The target is a MADS-box domain-containing protein from the fungal order Pleosporales, and the sequence used here may represent only one domain of it. The site of interest is a helical stretch together with neighbouring loops and strand residues. The binder is a helical minibinder of 66 residues. All structures and outcomes described here come from computation, and none from measurement.

Target sequence: MPTCQKPQAHAQSKARRAANNNYLKLCATLYEKLGKLCLEYGAEIYFIARRNGRITGFITPDEGGEPWSPPSQQSLSKMYPPPVLKSPANCRRARHKRAKAIHRETNSQHDARETTANVSSAD

Starting binder sequence: HETIFERAYRRLEGMSEGERRRFIRAFMRRAMEEGKILSPEARRFARRLRREMPSLFRLAVRIIAQ

The two are predicted to dock like this:
Amino acid sequence: MPTCQKPQAHAQSKARRAANNNYLKLCATLYEKLGKLCLEYGAEIYFIARRNGRITGFITPDEGGEPWSPPSQQSLSKMYPPPVLKSPANCRRARHKRAKAIHRETNSQHDARETTANVSSAD
Amino acid sequence: HETIFERAYRRLEGMSEGERRRFIRAFMRRAMEEGKILSPEARRFARRLRREMPSLFRLAVRIIAQ
């Protein structure tokens, strides 16, 4: 007999499966874009993501055929010119340039940055 | 002097579609295992595939993205 699951439990299970399927489809699209960067531009890439306890990713070889490893965080912090590294906090703004200036650092900064437009990377 | 990628392209031009797909699977896997997909010759090969045999380019991307 089909289980007598309550309607809400069934709907939540269906929604969870749909979300997992959408996640996998987005990963596949991302890996194809990463593969294009690797093939057309020669980029060495190390990407991994963890979700719900599972790790998946896309890692290119280095010139010797071994999986490429990125520089350590310490090495990255010493590089010149400094690497441009994005994160959700760094990608949101838009702030033009008001750059605000921010002497916040000196002291009380407010972070008002705001605006919006270049948030392309948040996408 | 002809690279392995230039030789591969010349062979692809003489193949049927089914042979091309089998060739690309084997060739791209070997190139990945040997670390050769980052060379300038590999980039020229990939860009030419994208222009002239786009379905094979998509397959090559899929092989390295899996």
């Amino acid at each position: 007999m089909p289980t007598c699951q309550k309607p809400q439990a069934h709907a939540q299970s269906k929604a969870r499966r749909a979300a997992n399927n959408n996640y996998l489809k987005l990963c596949a699209t991302l890996y194809e874009k990463l593969g294009k960067l690797c093939l057309e531009y020669g980029a060495e890439i190390y990407f991994i993501a963890r979700r719900n306890g599972r790790i998946t990713g896309f890692i290119t070889p280095d010139e010797g055929g071994e999986p490429w490893s990125p520089p350590s965080q310490q090495s990255l912090s010493k590089m010149y010119p400094p690497p441009v590294l994005k994160s959700p906090a760094n990608c949101r703004r838009a702030r033009h340039k008001r750059a605000k200036a921010i002497h916040r650092e000196t002291n009380s900064q407010h972070d008002a940055r705001e605006t919006t437009a270049n948030v392309s990377s948040a996408d | 002097h002809e690279t392995i990628f230039e030789r591969a392209y010349r062979r692809l031009e003489g193949m049927s579609e089914g042979e091309r797909r089998r060739f690309i699977r084997a060739f791209m896997r070997r190139a990945m295992e040997e670390g050769k997909i980052l060379s300038p010759e590999a980039r020229r090969f990939a860009r030419r595939l994208r222009r002239e045999m786009p379905s094979l380019f998509r397959l090559a991307v899929r092989i390295i993205a899996q």

The starting design, which cannot be placed on the target with confidence, is the first baseline. Each step alters the baseline, and a variant replaces it only by outperforming it.

The first step substitutes E to D at position 34, R to A at position 43 and R to F at position 47. The variant shows poorer predicted binding and is discarded. Binder helix 2 receives a shorter acid and helix 3 loses positive charge, but neither design has a reliable placement, so contacts cannot explain the difference.

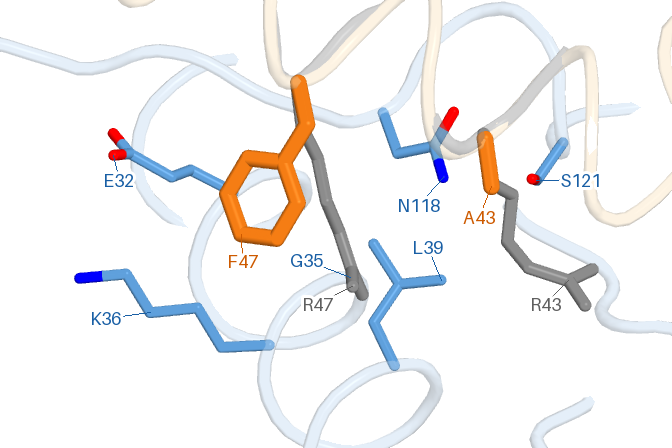
R to A at position 43 and R to F at position 47, with the old binder superposed on the new pose near target E32, K36 and L39; old side chains are gray, new ones orange and target residues blue. Dashes in these pictures mark polar contacts in a single prediction; the description keeps to bonds found in a majority of the models.

For L to N at position 38, the predicted binding outlook is strongly positive. A defined pose emerges, in which binder N38, in the loop before helix 3, hydrogen-bonds to the backbone of target P61 and rests against target D62 and E63. Leucine's side chain cannot form such a bond, so the amide plausibly anchors the loop. This variant becomes the baseline.

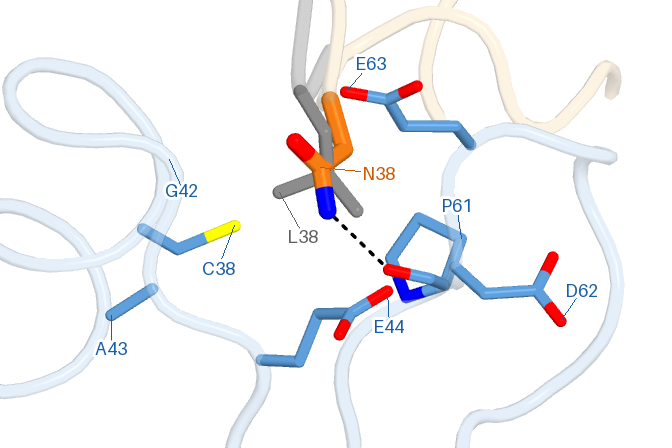
L to N at position 38, with target E44, P61, D62 and E63.

Relative to the baseline, F to Y at position 57, A to V at position 60 and I to E at position 64 greatly weaken the predicted association. On binder helix 4, F57 lies against target K36 and E40, while A60 grazes target L39 and I64 leans on it. The variant has no dependable pose. A carboxylate beside leucine is a likely liability, although the substitutions cannot be judged separately.

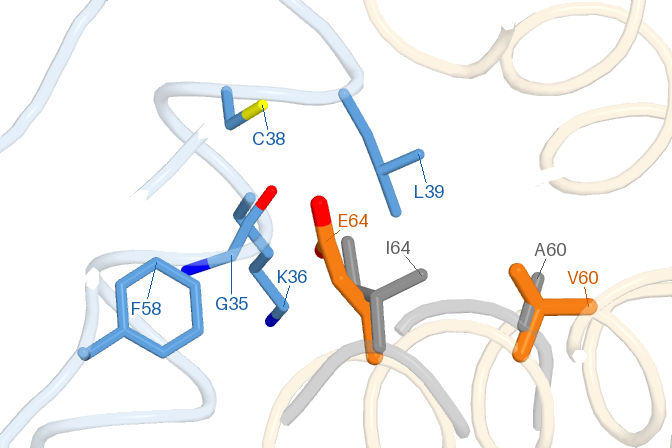
I to E at position 64 and A to V at position 60, with target G35, L39 and F58.

With N to R at position 38, predicted affinity declines steeply. The defined pose is lost, and with it the hydrogen bond to target P61. Arginine might seem suited to the acidic target residues D62 and E63, but the fit of a short amide appears to matter more than opposite charge.

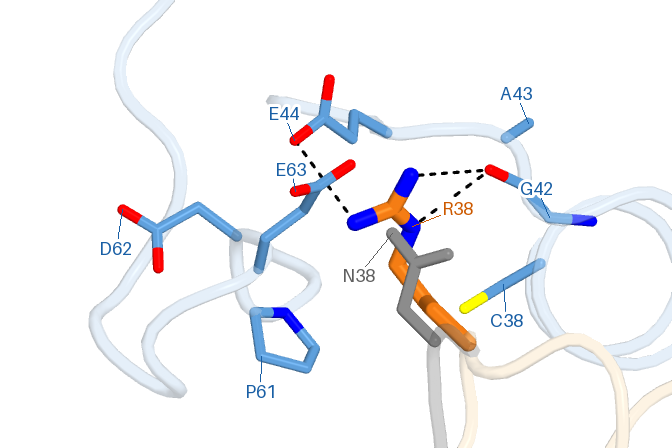
N to R at position 38, with target E44, P61, D62 and E63.

The variant with A to M at position 42 shows better predicted binding and becomes the baseline. On binder helix 3, alanine only brushes target L39, whereas the longer, flexible methionine settles against it, presumably burying more nonpolar surface. Binder N38 also gains contact with target C38 and P61 while leaving D62.

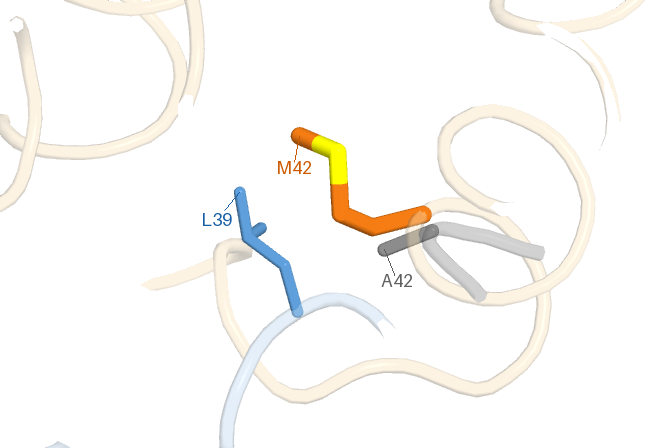
A to M at position 42, with target L39.

For Y to M at position 9, V to L at position 61 and I to V at position 64, the outlook for binding is predicted to be negative. Binder position 9, on helix 1, has no lasting target contact in either form, and L61 meets target E32 and K36 as valine does. Binder V64 touches target F58 in place of G35 and L39. Reduced cover of L39 may contribute, but so may an effect of position 9 on the binder's fold.

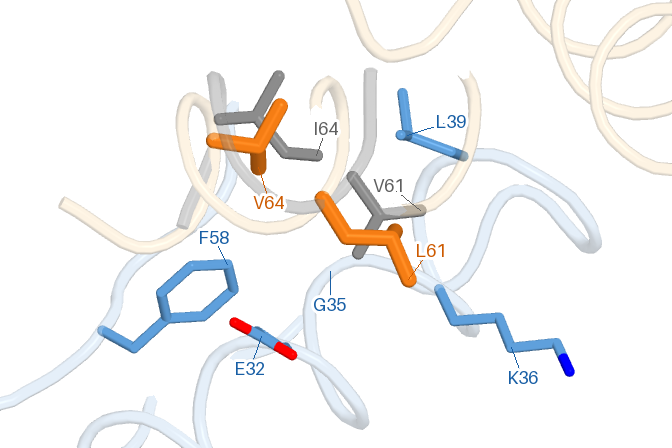
V to L at position 61 and I to V at position 64, with target E32, K36, L39 and F58.

On its own, V to L at position 61 leaves the predicted association essentially unaltered, and the baseline stays. Either side chain lies against target E32 and K36, probably along their aliphatic portions. Binder I37 gains contact with target C38, while binder R50 approaches the like-charged target K36. The preceding decline therefore seems to require at least one of the other substitutions.

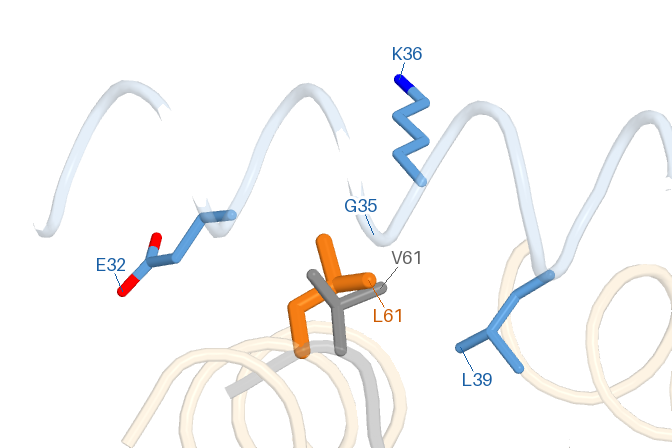
V to L at position 61, with target E32, G35, K36 and L39.

With R to E at position 11, predicted affinity scarcely departs from the baseline, which is retained. Neither residue on binder helix 1 keeps steady contact with the target. The salt bridge between binder R43 and target E63 disappears without evident cost, suggesting that it contributes little.

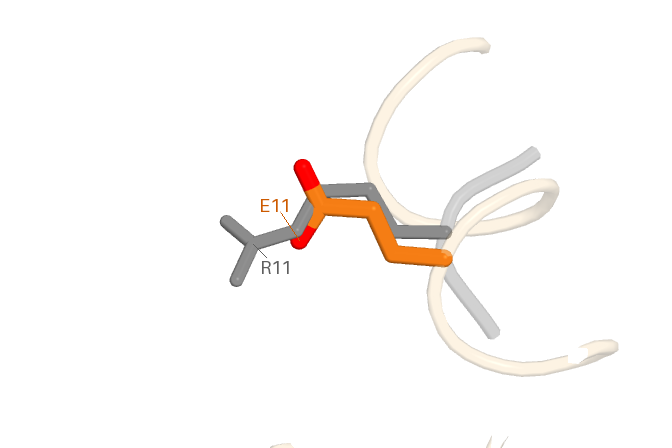
R to E at position 11, with no target residue near enough to be drawn.

The variant with A to L at position 65 shows poorer predicted binding. Binder A65, at the end of helix 4, sits against target Y31 and E32, and leucine keeps these contacts while reaching target F58. Elsewhere, binder N38 exchanges target C38 and G42 for D62 and a hydrogen bond to E44, and binder R43 loses its salt bridge. The added bulk may disturb the seating of the binder, though the contacts give no clear cause.

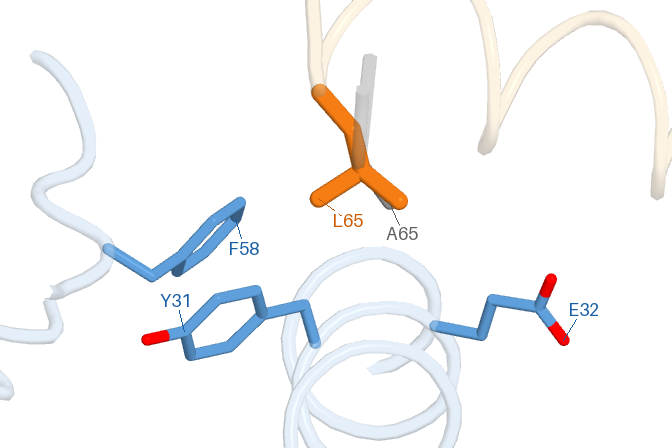
A to L at position 65, with target Y31, E32 and F58.

For P to G at position 40, R to K at position 43, F to Y at position 57 and V to K at position 61, the predicted binding outlook is strongly negative. In the baseline, binder P40 skims target E63, binder R43 lies along target E40, Y41 and G42, and binder F57 and V61 both meet target K36. The variant cannot be placed reliably. Glycine may loosen the start of helix 3 and lysine at position 61 may repel target K36, but neither effect is isolated.

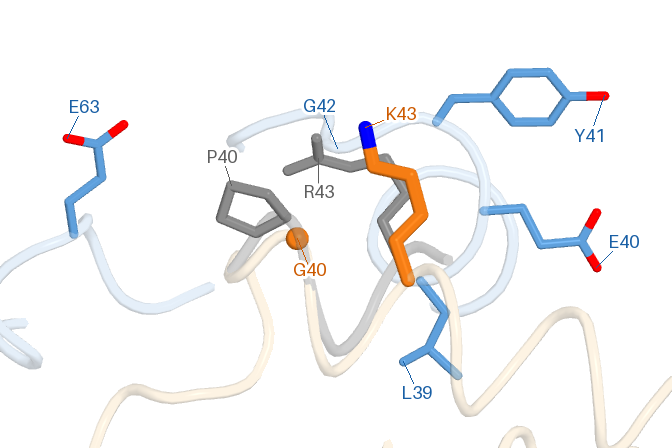
R to K at position 43 and P to G at position 40, with target E40, Y41, G42 and E63.

Relative to the baseline, I to L at position 37, F to W at position 57 and I to V at position 64 strengthen the predicted association, and all are carried forward. In the binder loop, L37 turns glancing contacts with target L39 and P61 into firm ones. Binder W57 extends beyond target K36 to L39 and E40, while V64 keeps L39 but leaves G35. Binder N38 gains a hydrogen bond to target E44, and binder R43 loses its salt bridge. Fuller enclosure of target L39 is a reasonable explanation, with the credit shared.

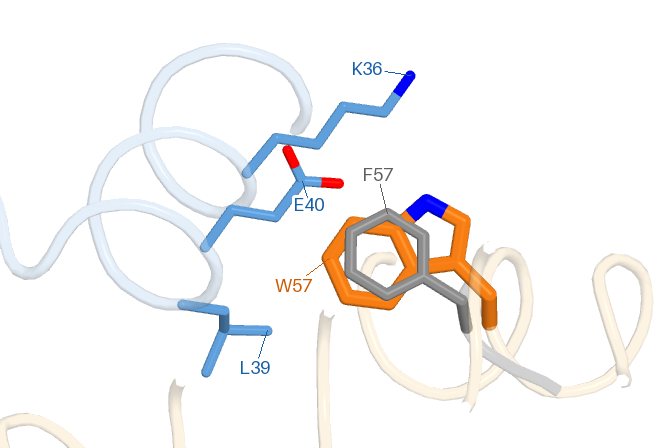
F to W at position 57, with target K36, L39 and E40.

With A to H at position 65, predicted affinity falls far below the baseline. Histidine leaves target Y31 and E32 to touch F58 and hydrogen-bond to the backbone of G57, and the pose shifts. Binder M28 and L37 lose target L39, and binder N38 loses its bond to target E44. As with leucine, a larger side chain here seems to compromise the fit elsewhere.

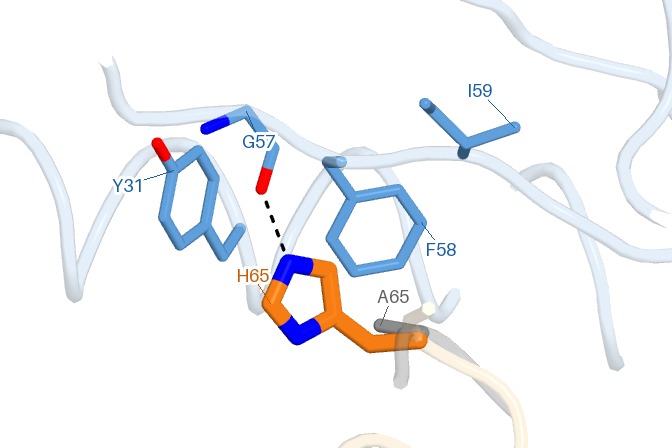
A to H at position 65, with the old binder superposed on the new pose beside target Y31, G57 and F58.

The variant with V to R at position 64 shows much poorer predicted binding. Valine rests on target L39, whereas with arginine no credible pose remains. A long, charged side chain probably suits this nonpolar patch badly, consistent with the earlier variant carrying glutamate here.

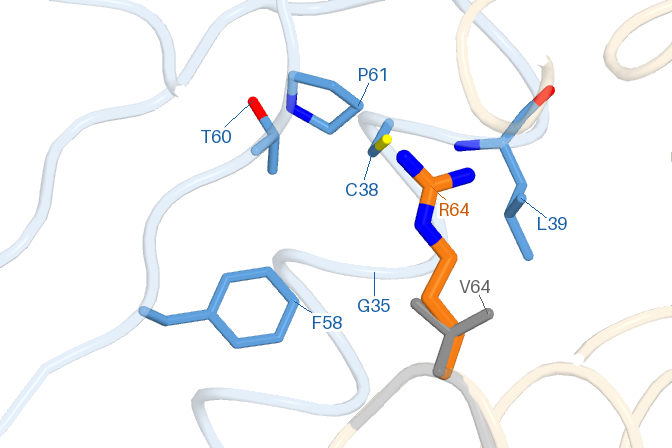
V to R at position 64, superposed on the baseline pose beside target C38, L39 and F58.

For R to Q at position 47, R to E at position 62 and A to V at position 65, the binding outlook is predicted to be sharply negative. Binder Q47 preserves the hydrogen bond to the backbone of target E40, binder E62 loses a faint contact with target E32, and binder V65 trades target E32 for F58 while keeping Y31. Binder L37 also leaves target L39, and binder N38 loses its bond to target P61. This loosening of the loop may explain the decline, and it again accompanies added bulk at position 65.

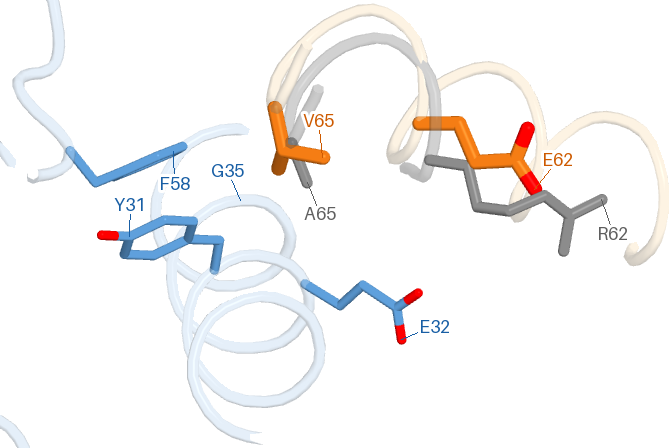
A to V at position 65 and R to E at position 62, with target Y31, E32 and F58.

Relative to the baseline, R to H at position 43, W to N at position 57, V to H at position 64 and A to Y at position 65 greatly weaken the predicted association. These binder positions span the target helix from Y31 to Y41, and the variant has no trustworthy placement. Polar residues replacing those that cover target L39, and a large ring replacing alanine, are all plausible causes.

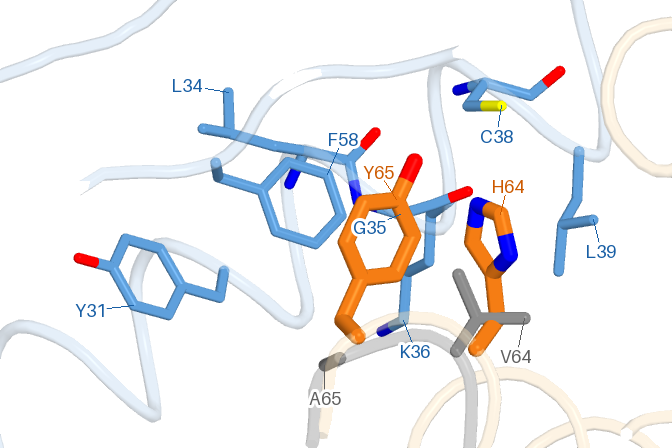
A to Y at position 65 and V to H at position 64, superposed on the baseline pose beside target Y31, L39 and F58.

With M to A at position 28, N to L at position 38 and A to Y at position 46, predicted affinity drops heavily. Binder M28 and A46 both contact target L39 in the baseline, and N38 bonds to target E44 and P61. The pose becomes uncertain, as in the starting design, which also has leucine at position 38. Losing the amide may suffice, although a cavity at position 28 or crowding at 46 could contribute.

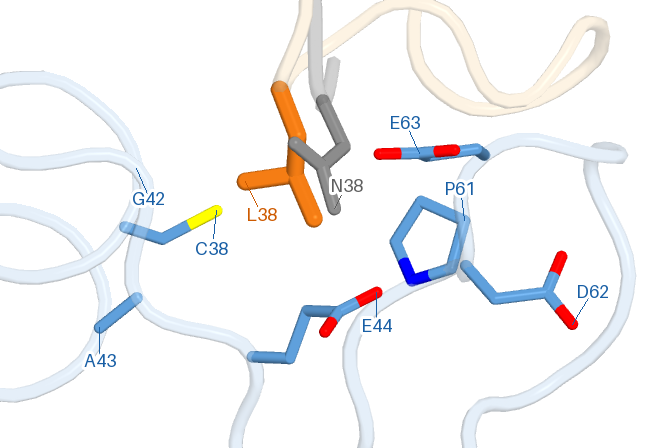
N to L at position 38, with target E44, P61, D62 and E63.

The variant with L to F at position 37, N to D at position 38 and R to M at position 50 shows far poorer predicted binding and no settled pose. Aspartate resembles asparagine in size, but its side chain cannot donate a hydrogen bond and brings negative charge toward target E44, D62 and E63. Phenylalanine may also crowd target L39 and P61, and methionine cannot keep the salt bridge from binder R50 to target E40. Their separate effects are unknown.

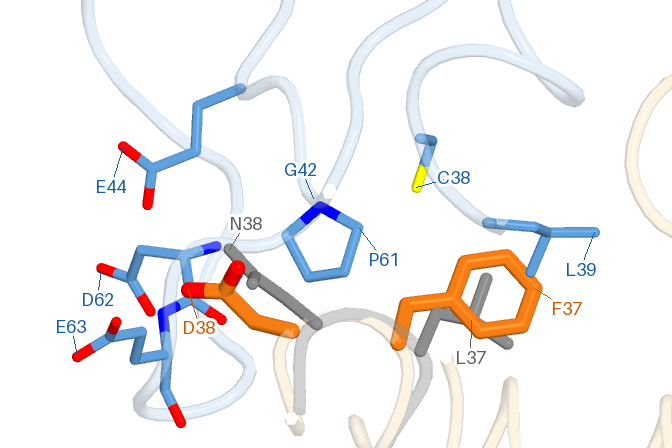
N to D at position 38 and L to F at position 37, superposed on the baseline pose beside target L39, E44, P61 and D62.

For A to L at position 31, R to H at position 50, W to F at position 57 and V to L at position 61, the predicted binding outlook is positive, and the variant becomes the baseline. Binder H50 replaces the salt bridge to target E40 with a hydrogen bond, and binder A46 and R47 now also lie against that glutamate. Binder F57 keeps target K36 and E40 but releases L39, binder L61 retains target E32 and K36, and position 31 remains without steady target contact. A closer fit of helix 3 around target E40 may underlie the gain, which cannot be assigned to one substitution.

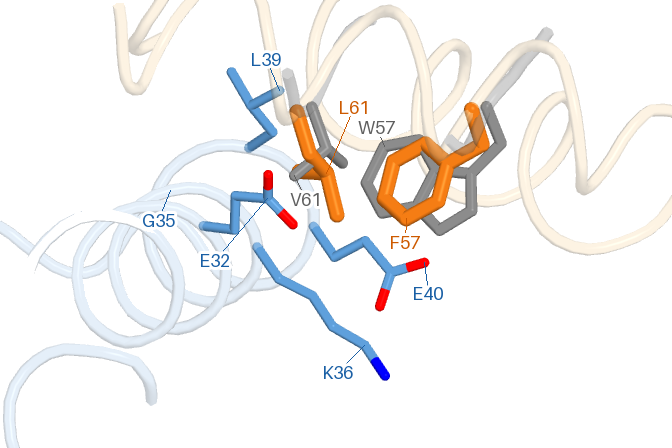
V to L at position 61 and W to F at position 57, with target E32, K36, L39 and E40.

Relative to the baseline, M to A at position 42 weakens the predicted association. Alanine again only grazes target L39, and binder A46 loses contact with target E40. This reversal mirrors the earlier gain and supports the value of methionine's reach, so M42 is retained.

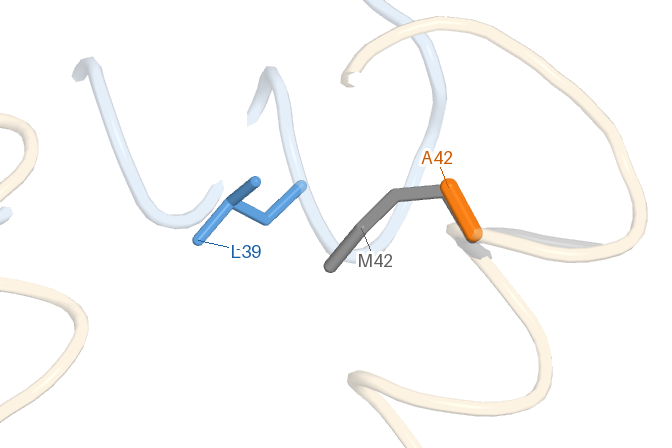
M to A at position 42, with target L39.

The best design overall is thus the baseline that introduces H50, and it is predicted to bind far better than the start, with a confidently modelled interface. Its new residues are L31, L37, N38, M42, H50, L61 and V64, position 57 having returned to phenylalanine.

Final binder sequence: HETIFERAYRRLEGMSEGERRRFIRAFMRRLMEEGKLNSPEMRRFARRLHREMPSLFRLALRIVAQ

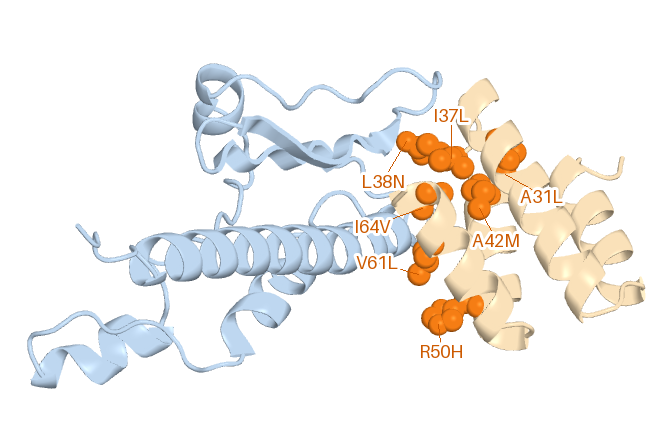
The final complex, with the target in pale blue, the binder in pale orange and side chains that differ from the start as orange spheres.

The predictions favor a binder that surrounds target L39 with nonpolar side chains, here L37, M42, A46 and V64, with methionine preferred to alanine at position 42. They also favor asparagine at binder position 38, hydrogen-bonded to target E44 and the backbone of P61; every variant with leucine, arginine or aspartate there lacks a defined pose. Along helix 3, binder R43 lies over target E40 to G42, while R47 and H50 hydrogen-bond to the backbone and to the glutamate of target E40 as a whole respectively, and the salt bridges seen along the way appear dispensable. On helix 4, the better designs carry phenylalanine or tryptophan at position 57 and valine or leucine at 61, against target K36, with a small alanine at 65 beside target Y31 and E32. The predictions argue against charge at binder position 64, against enlarging position 65, and against gaining new contacts at the expense of the loop's hold on target L39 and P61.